Engineer: This site on an archaeal signal recognition particle 19 kDa protein mixes lysines and glutamates with hydrophobic side chains, across helix and loop. How does an antibody Fv satisfy both kinds of chemistry?

The target sequence is: MRRRDFYIIWPVYFDRKKTRREGRKLPLRLTVETPTIQEIFQAAKKLGLNPVIEEDKAHPSAWFEYKGRLLIRKVEWKGNKNSLLKELAKILREMRKH

The starting Fv, with heavy chain (HC) and light chain (LC) each numbered sequentially, is: VH: EVQLVQSGAEVKKPGESLKISCKGSGYTFTDYFISWVRQMPGKGLEWMGFIFPKYDRINYAPSFQGQVTISADKSISTAYLQWSSLKASDTAMYYCARMVYANFYHALDSWGQGTLVTVSS VL: DIQMTQSPSSLSASVGDRVTITCRASQSIDSGVAWYQQKPGKAPKLLIYAASSLQSGVPSRFSGSGSGTDFTLTISSLQPEDFATYYCQQTYYAPYTFGQGTKVEIK

Predicted complex (target, then binder):
């Protein structure tokens, strides 16, 4: 499996309680508290993507708190990684309102 | 109120091009996927692919990749299925359907009436 | 790609019978199954989504169950208008494949 074919997405990217140095990649207005890999998986599914969870991986900056990451094939997304993260974040926030 | 109205039946010869349409009304067209589904005479349903008009995001089933083109014109709330060179094996009923995300899964909740495409010498 | 295998491919039953149609996925799809009814000459109609959720306007005699790989559509008391072909579809990962269909004939 060639990693260059996938975007790698960590739950910490969306975590309001984390600084950018700790791994957050989105502005605070687009984050949630303590995002789970399962929520991000469902957000990607809602966009019609085919996410894959890798459960045995840990984020280098947040390895104590977050296990698992999401793989999404780059060919499935017309934009770039930042645009994908923003759309996932919007859906994740909508999901939390229920 | 959700309606998907497809273009009329087509009778074509091998090698000709064709573009069939699916016009959505009664909902915000760009907020939902449109899937295309083929049904060959006397056969079951085959999922061909979808378009998400908001992002112009297209996904094809492997057997249809490179065989058809899926597109949409957001300004007139219309999705399209297109062949550059028809084959006799393309003879089938083609449905469009709106794809929704409900209770954590997708489903095809509203279907067009179908477009019969007949390709014969 | 996820294959969906329906059984039986056809059946005959009398009005009032309980009818069971099964669908097996080639890998786990959690509850990512939809069921459709198609009458001759008509577009398919959604009956069940998310394995067990009944679509609005569908009679309560239709029900769905299962998770993982094995799924069932049940018609508790078959009616004359239920003569149709039924399809399962996995909606977990694209391509969103259909089963081959089950034709239900009324005696």
């Amino acid at each position: 499996m060639r990693r260059r074919d996938f975007y790698i997405i960590w739950p910490v990217y969306f975590d309001r309680k984390k600084t950018r140095r700790e791994g957050r990649k989105l502005p605070l207005r687009l984050t949630v508290e303590t995002p789970t890999i399962q929520e991000i998986f469902q957000a990607a599914k809602k966009l019609g993507l085919n996410p894959v969870i890798e459960e045995d991986k840990a984020h280098p900056s947040a390895w104590f708190e977050y296990k698992g990451r999401l793989l999404i094939r780059k060919v499935e997304w017309k934009g770039n990684k930042n645009s994908l993260l923003k759309e996932l974040a919007k859906i994740l926030r909508e999901m939390r309102k229920h | 109120e959700v309606q998907l109205v497809q273009s009329g039946a087509e009778v074509k010869k091998p090698g000709e091009s064709l573009k069939i349409s699916c016009k959505g009304s009664g909902y915000t067209f760009t907020d939902y996927f449109i899937s295309w589904v083929r049904q060959m005479p006397g056969k079951g349903l085959e999922w061909m692919g979808f378009i998400f008009p908001k992002y112009d995001r297209i996904n094809y089933a492997p057997s249809f990749q490179g065989q058809v083109t899926i597109s949409a014109d957001k300004s007139i709330s219309t999705a399209y299925l297109q062949w550059s060179s028809l084959k006799a094996s393309d003879t089938a009923m083609y449905y469009c359907a709106r794809m929704v995300y409900a209770n954590f899964y997708h489903a095809l909740d509203s279907w067009g009436q179908g477009t019969l495409v007949t390709v014969s010498s | 790609d996820i294959q969906m295998t329906q059984s039986p491919s056809s059946l005959s039953a009398s009005v009032g019978d309980r009818v069971t149609i099964t669908c097996r996925a080639s890998q786990s799809i959690d509850s990512g199954v939809a069921w459709y009814q198609q009458k001759p000459g008509k577009a398919p109609k959604l009956l069940i989504y998310a394995a067990s959720s009944l679509q609005s306007g569908v009679p309560s005699r239709f029900s769905g169950s299962g998770s993982g790989t094995d799924f069932t559509l049940t018609i508790s008391s078959l009616q004359p208008e239920d003569f149709a072909t039924y399809y399962c579809q996995q909606t977990y990962y694209a391509p969103y494949t259909f089963g081959q269909g089950t034709k239900v004939e009324i005696k």

Analyst: Every structure and outcome here is a computational prediction, with no assay behind it. At the start, HC CDR-H3 meets the target's helical Q42, K45 and K46. CDR-H1 and CDR-H2 cover target L47 and the following loop, with CDR-H2 reaching E76, W77, K78 and E87. LC CDR-L3 meets target F41, K45, N50 and P51.

Engineer: The first round combines HC Y55H, HC D56Q and LC Y96E. What happens?

Analyst: The variant ranks far lower, with no reliable placement on the target. It gives up HC Y55, which hydrogen-bonds to target E87, and HC D56, which salt-bridges to K78, while adding charge near target G48. Any of these could be responsible.

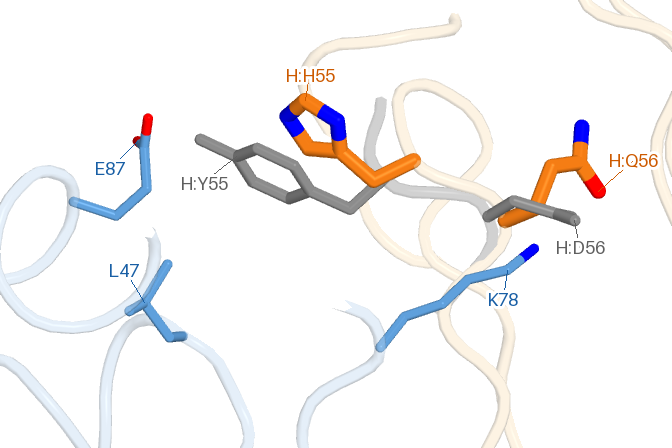
HC Y55H and D56Q are overlaid on the earlier pose near target L47, K78 and E87, with old side chains gray, new ones orange and target residues blue. The close-ups each come from a single predicted structure, whose polar contacts are dashed; the text goes by what most predictions agree on, which may be fewer bonds.

Engineer: What about HC F33I, in CDR-H1?

Analyst: It is predicted to strengthen binding and becomes the running best. The phenylalanine rests against target L47 and G48, whereas isoleucine only grazes them. HC F52 and Y55 now contact L47, so the smaller residue may let its neighbours settle around that leucine.

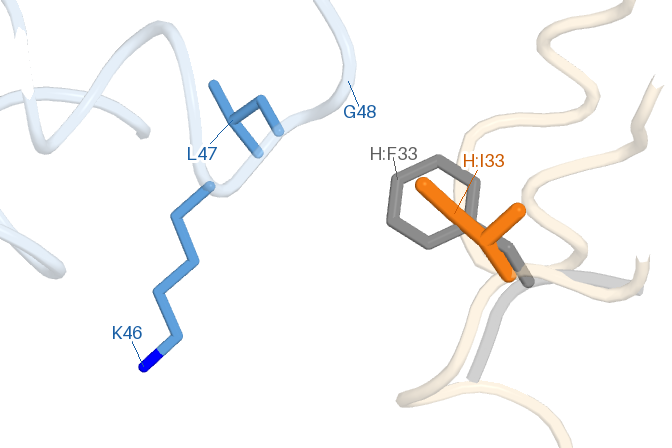
HC F33I is shown with target K46, L47 and G48.

Engineer: And HC F50Q, in CDR-H2?

Analyst: That ranks lower and is dropped. The ring lies against target G48, which glutamine scarcely reaches. Glycine leaves its backbone exposed, and a flat ring probably covers it better. A new hydrogen bond from HC R57 to the target L47 backbone does not compensate.

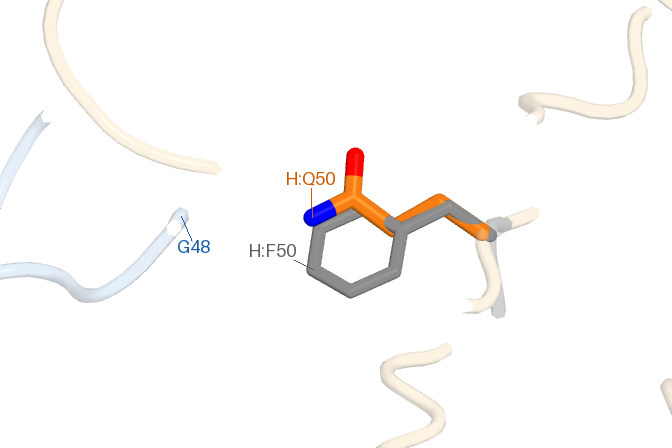
HC F50Q is shown with target G48.

Engineer: How does HC H106T, in CDR-H3, fare?

Analyst: It is predicted to weaken binding sharply, and the complex becomes uncertain. Histidine hydrogen-bonds to the backbone of target K45 and leans on K46. Threonine may be too short to do either.

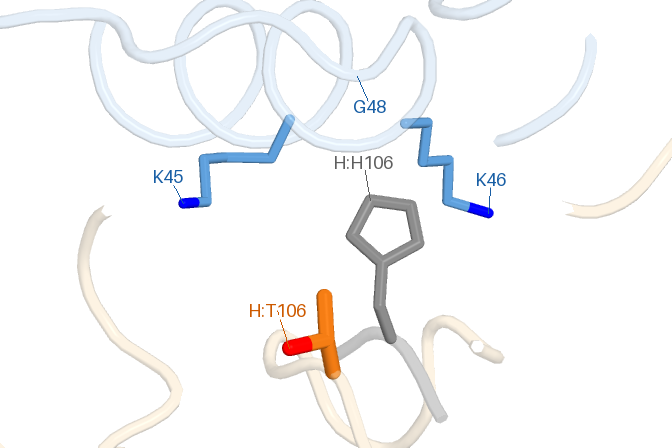
HC H106T is shown with target K45, K46 and G48.

Engineer: What does HC F52R do in CDR-H2?

Analyst: It ranks much lower. Phenylalanine makes a hydrophobic contact with target L47, while arginine only brushes L47 and K46. A positive charge beside a leucine and a lysine is plausibly a poor fit.

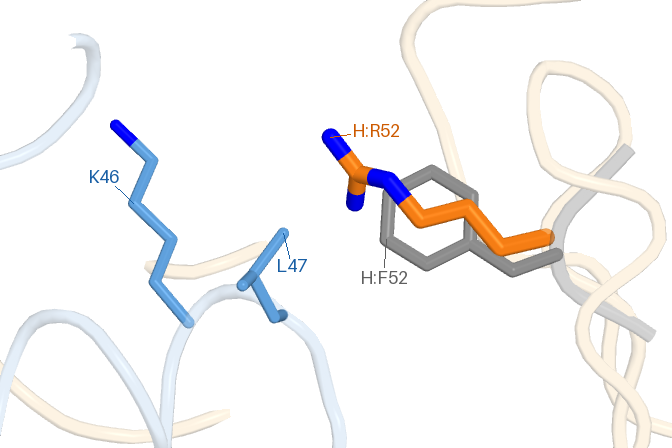
HC F52R is shown with target K46 and L47.

Engineer: Suppose HC I33V, LC Y92D and LC Y96E come together?

Analyst: Predicted binding weakens greatly, with no dependable pose. HC I33 and LC Y96 sit at the edge of contact with target G48, and the LC Y92 backbone bonds to target K45. LC Y96E has now appeared in two poor combinations, which makes it suspect without isolating it.

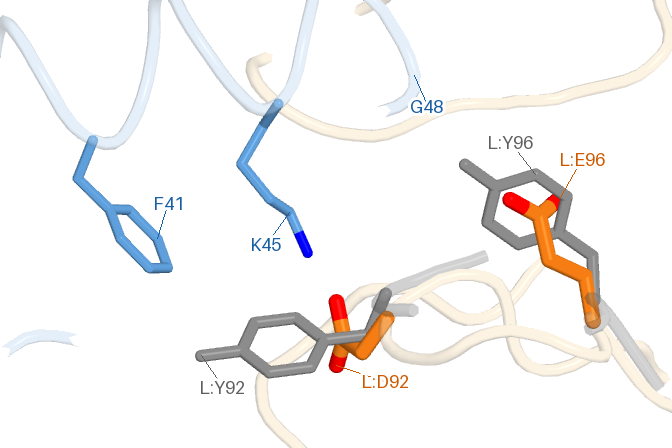
LC Y92D and Y96E are overlaid on the earlier pose near target F41, K45 and G48.

Engineer: What about HC R57F, in CDR-H2?

Analyst: The ranking is about level, so the running best keeps arginine. That side chain hydrogen-bonds to the backbones of target G48 and E76, salt-bridges to E76 and touches L49. Phenylalanine lies against all three, so surface contact apparently can replace those polar bonds.

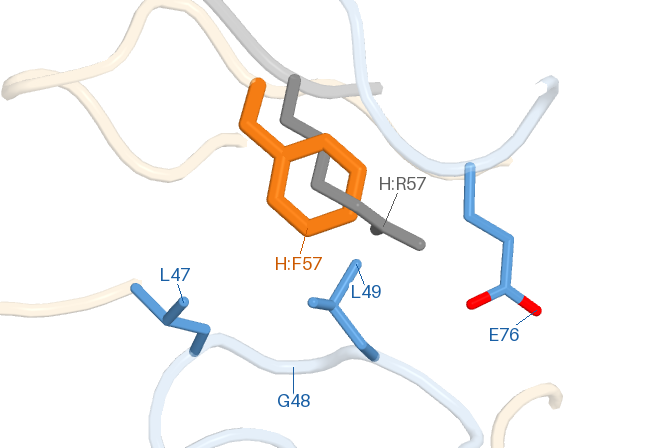
HC R57F is shown with target L47, G48, L49 and E76.

Engineer: And HC Y101F, in CDR-H3?

Analyst: This ranks higher and is carried forward. Removing the hydroxyl costs the hydrogen bonds to target Q42, but the ring stays against K45 and K46. HC R57 also switches a backbone bond from target G48 to L47. Perhaps the hydroxyl's bonds do not repay the cost of stripping away its water.

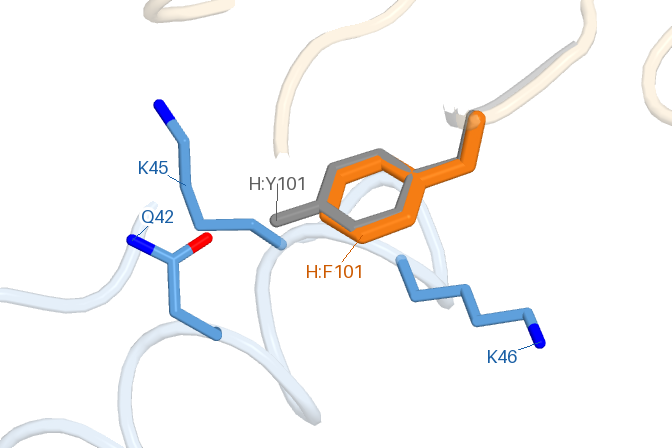
HC Y101F is shown with target Q42, K45 and K46.

Engineer: How does HC F52K compare?

Analyst: It is predicted to weaken binding severely, leaving no trustworthy arrangement. As with arginine, a cation replaces the ring against target L47, which suggests that this spot disfavors positive charge.

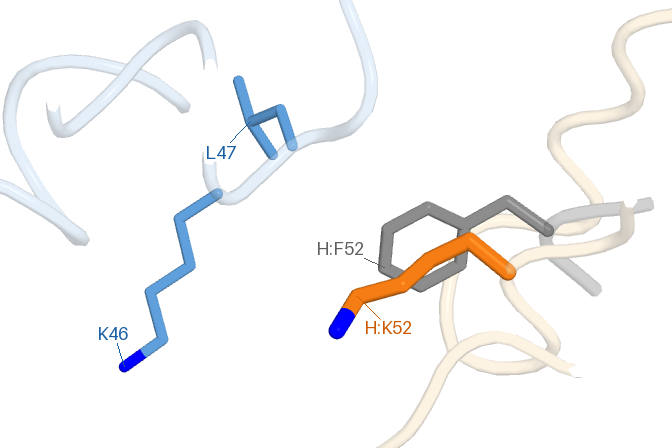
HC F52K is shown with target K46 and L47.

Engineer: What happens with HC F104S, in CDR-H3?

Analyst: Predicted binding is essentially unchanged, and the substitution is not kept. Serine largely loses the ring's contact with target Q42, while HC R57 regains its bond to the G48 backbone. The ring seems dispensable here.

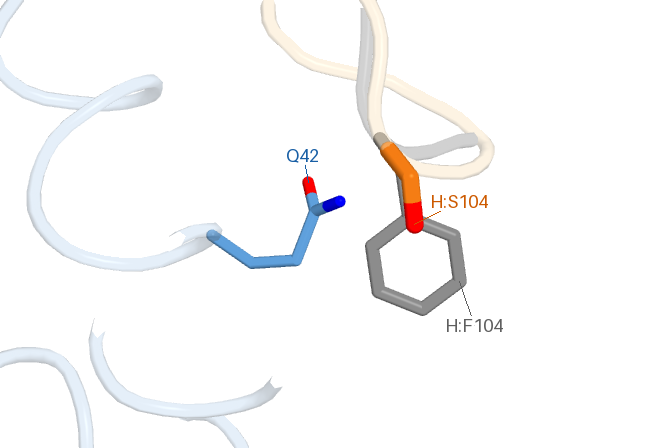
HC F104S is shown with target Q42.

Engineer: And HC D56T, HC F101I and LC Y93M together?

Analyst: They rank far lower, and the docking is unresolved. The set removes the salt bridge to target K78, the ring against K45 and K46, and the tyrosine that contacts N50 and bonds to the P51 backbone. The loss cannot be assigned to any one.

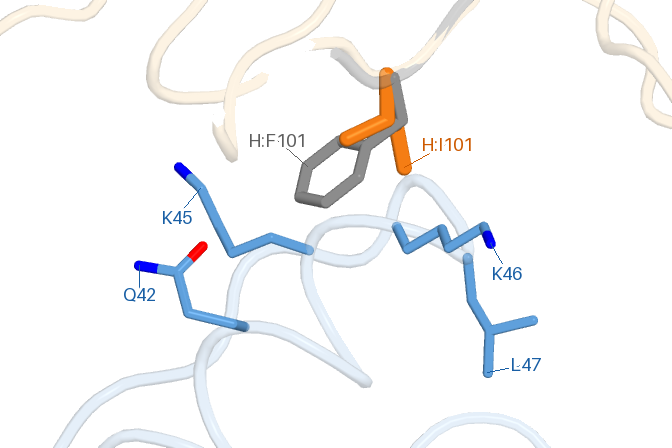
HC F101I is overlaid on the earlier pose near target Q42, K45, K46 and L47.

Engineer: What does LC A94P do in CDR-L3?

Analyst: Predicted binding weakens markedly. Alanine's backbone hydrogen-bonds to target N50, whereas proline merely touches it. Proline has no backbone NH and restricts the loop, and either could explain the result. Contacts from LC Y92 to target F41 and from HC R57 to target W77 also disappear.

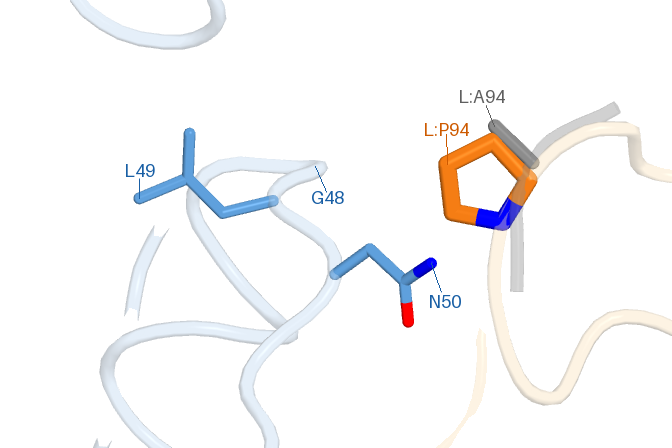
LC A94P is shown with target G48, L49 and N50.

Engineer: What about HC F104N with LC Y93N and LC A94T?

Analyst: The trio ranks higher and becomes the running best. HC N104 still touches target Q42. LC N93 gives up the bond to the target P51 backbone but makes one to K45 and stays against N50. LC T94 keeps the backbone bond to N50 and adds a side-chain bond, while HC H106 gains one to the target K46 backbone. Small polar residues plausibly suit these polar partners, though the credit belongs to the set.

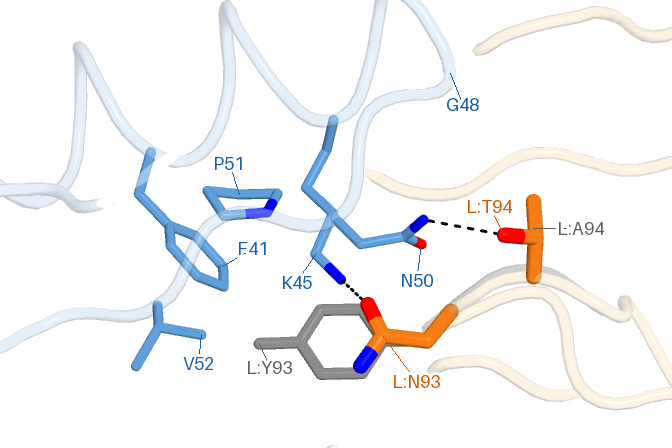
LC Y93N and A94T are shown with target F41, K45, G48, N50, P51 and V52.

Engineer: Does LC Y92F change anything?

Analyst: It ranks about the same, so tyrosine stays. Both rings nestle against target F41 and K45, and the backbone bond to K45 persists. The hydroxyl appears to add little.

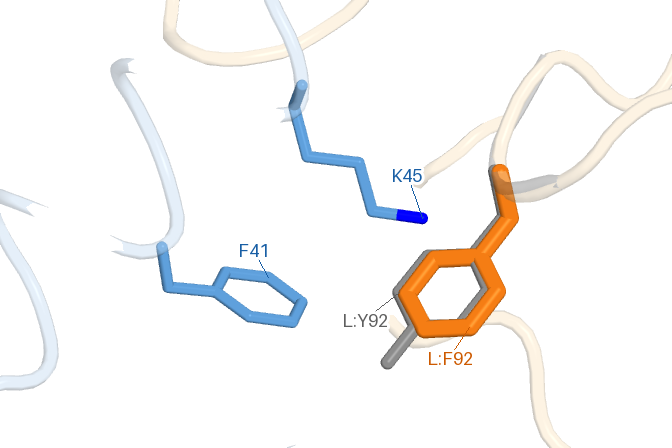
LC Y92F is shown with target F41 and K45.

Engineer: And HC H106E?

Analyst: It is predicted to weaken binding substantially. Glutamate forms a salt bridge with target K45 but loses histidine's bonds to the K45 and K46 backbones. The pose shifts, and the LC Y92 ring leaves K45. Backbone carbonyls need a donor, which neither a charged glutamate nor, apparently, the short threonine supplies here.

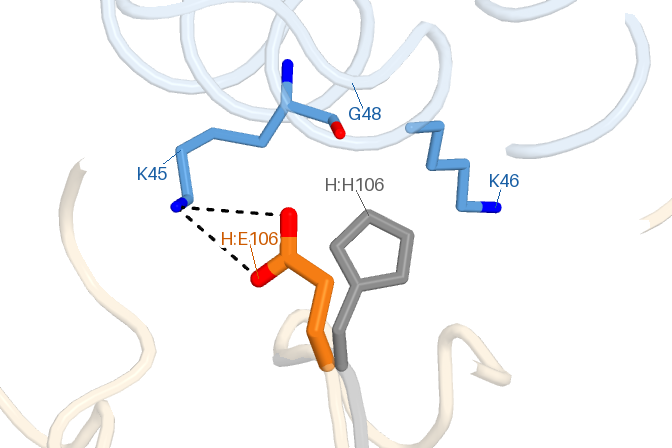
HC H106E is shown with target K45, K46 and G48.

Engineer: How do HC F50D, R57S and F101Y fare together?

Analyst: They rank far lower, with no convincing complex. The ring over target G48 becomes an acid, the arginine spanning target L47, L49, E76 and W77 shrinks, and the hydroxyl returns at HC 101. Earlier rounds favor phenylalanine at HC 50 and 101, but the individual costs here are unknown.

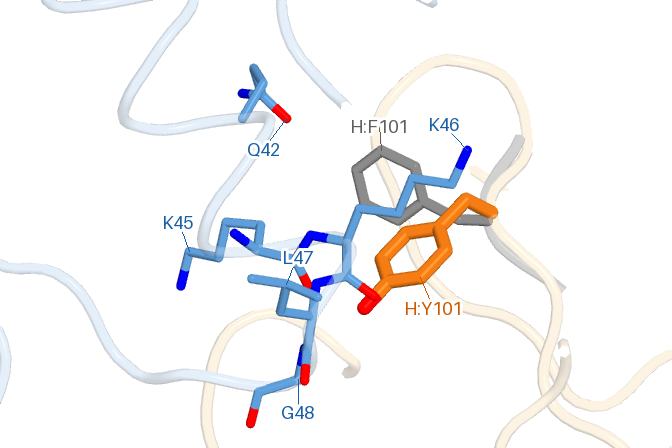
HC F101Y is overlaid on the earlier pose near target Q42, K45, K46, L47 and G48.

Engineer: What about HC F52M?

Analyst: The ranking hardly moves, and phenylalanine is retained. Methionine preserves the contact with target L47, although HC H106 loses its bond to the K46 backbone. Set beside arginine and lysine, this suggests that hydrophobicity matters more than aromaticity here.

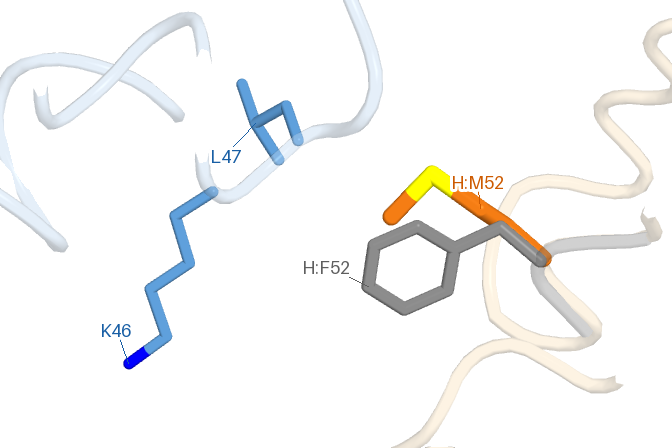
HC F52M is shown with target K46 and L47.

Engineer: And HC R57V, HC N104Y and LC N93Y?

Analyst: They rank roughly level and are not adopted. HC V57 loses arginine's backbone bonds but still contacts target L49 and W77, and HC Y104 still meets Q42. LC Y93 trades the bond to target K45 for one to the P51 backbone. Elsewhere, bonds to target E87 and K46 vanish while contact with K78 and N50 grows, so gains and losses may cancel.

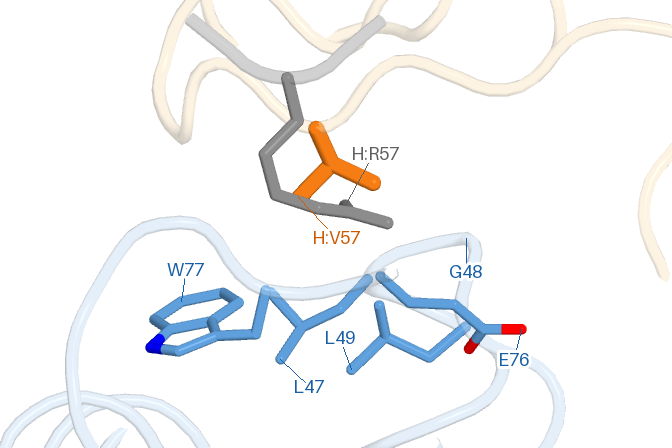
HC R57V is shown with target L47, G48, L49, E76 and W77.

Engineer: Which design comes out best overall?

Analyst: The one carrying HC F33I, Y101F and F104N with LC Y93N and A94T. It ranks far higher than the start, and its predicted interface is confident.

Its sequence is: VH: EVQLVQSGAEVKKPGESLKISCKGSGYTFTDYIISWVRQMPGKGLEWMGFIFPKYDRINYAPSFQGQVTISADKSISTAYLQWSSLKASDTAMYYCARMVFANNYHALDSWGQGTLVTVSS VL: DIQMTQSPSSLSASVGDRVTITCRASQSIDSGVAWYQQKPGKAPKLLIYAASSLQSGVPSRFSGSGSGTDFTLTISSLQPEDFATYYCQQTYNTPYTFGQGTKVEIK

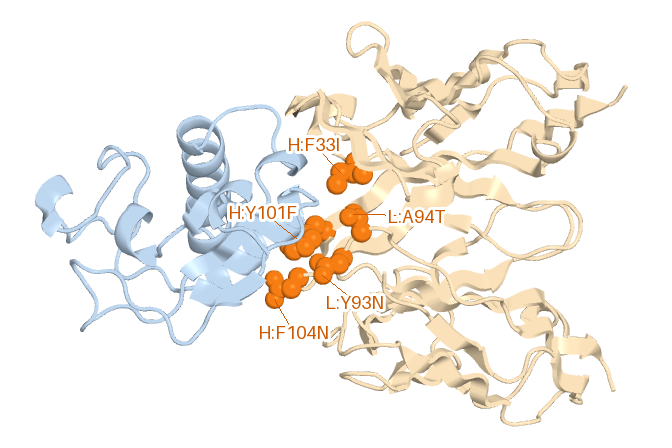
The final complex shows the target in pale blue, the binder in pale orange and side chains changed from the start as orange spheres.

Engineer: So what does this target want from a binder?

Analyst: The predictions favor hydrophobic cover for target L47 and G48: phenylalanine at HC 50, phenylalanine or methionine at HC 52, and isoleucine over phenylalanine at HC 33. Around target K45 and K46, they favor phenylalanine at HC 101 and histidine at HC 106 for its backbone bonds, with either tyrosine or phenylalanine at LC 92. Target N50 suits an LC 94 that keeps its backbone bond, and threonine there is favored as part of a set with asparagines at LC 93 and HC 104.

HC Y55 and D56 pair with target E87 and K78, though neither is changed alone. HC 57 and 104 tolerate varied side chains. The predictions disfavor positive charge at HC 52, glutamine at HC 50, proline at LC 94, and threonine or glutamate at HC 106, even when that glutamate gains a salt bridge.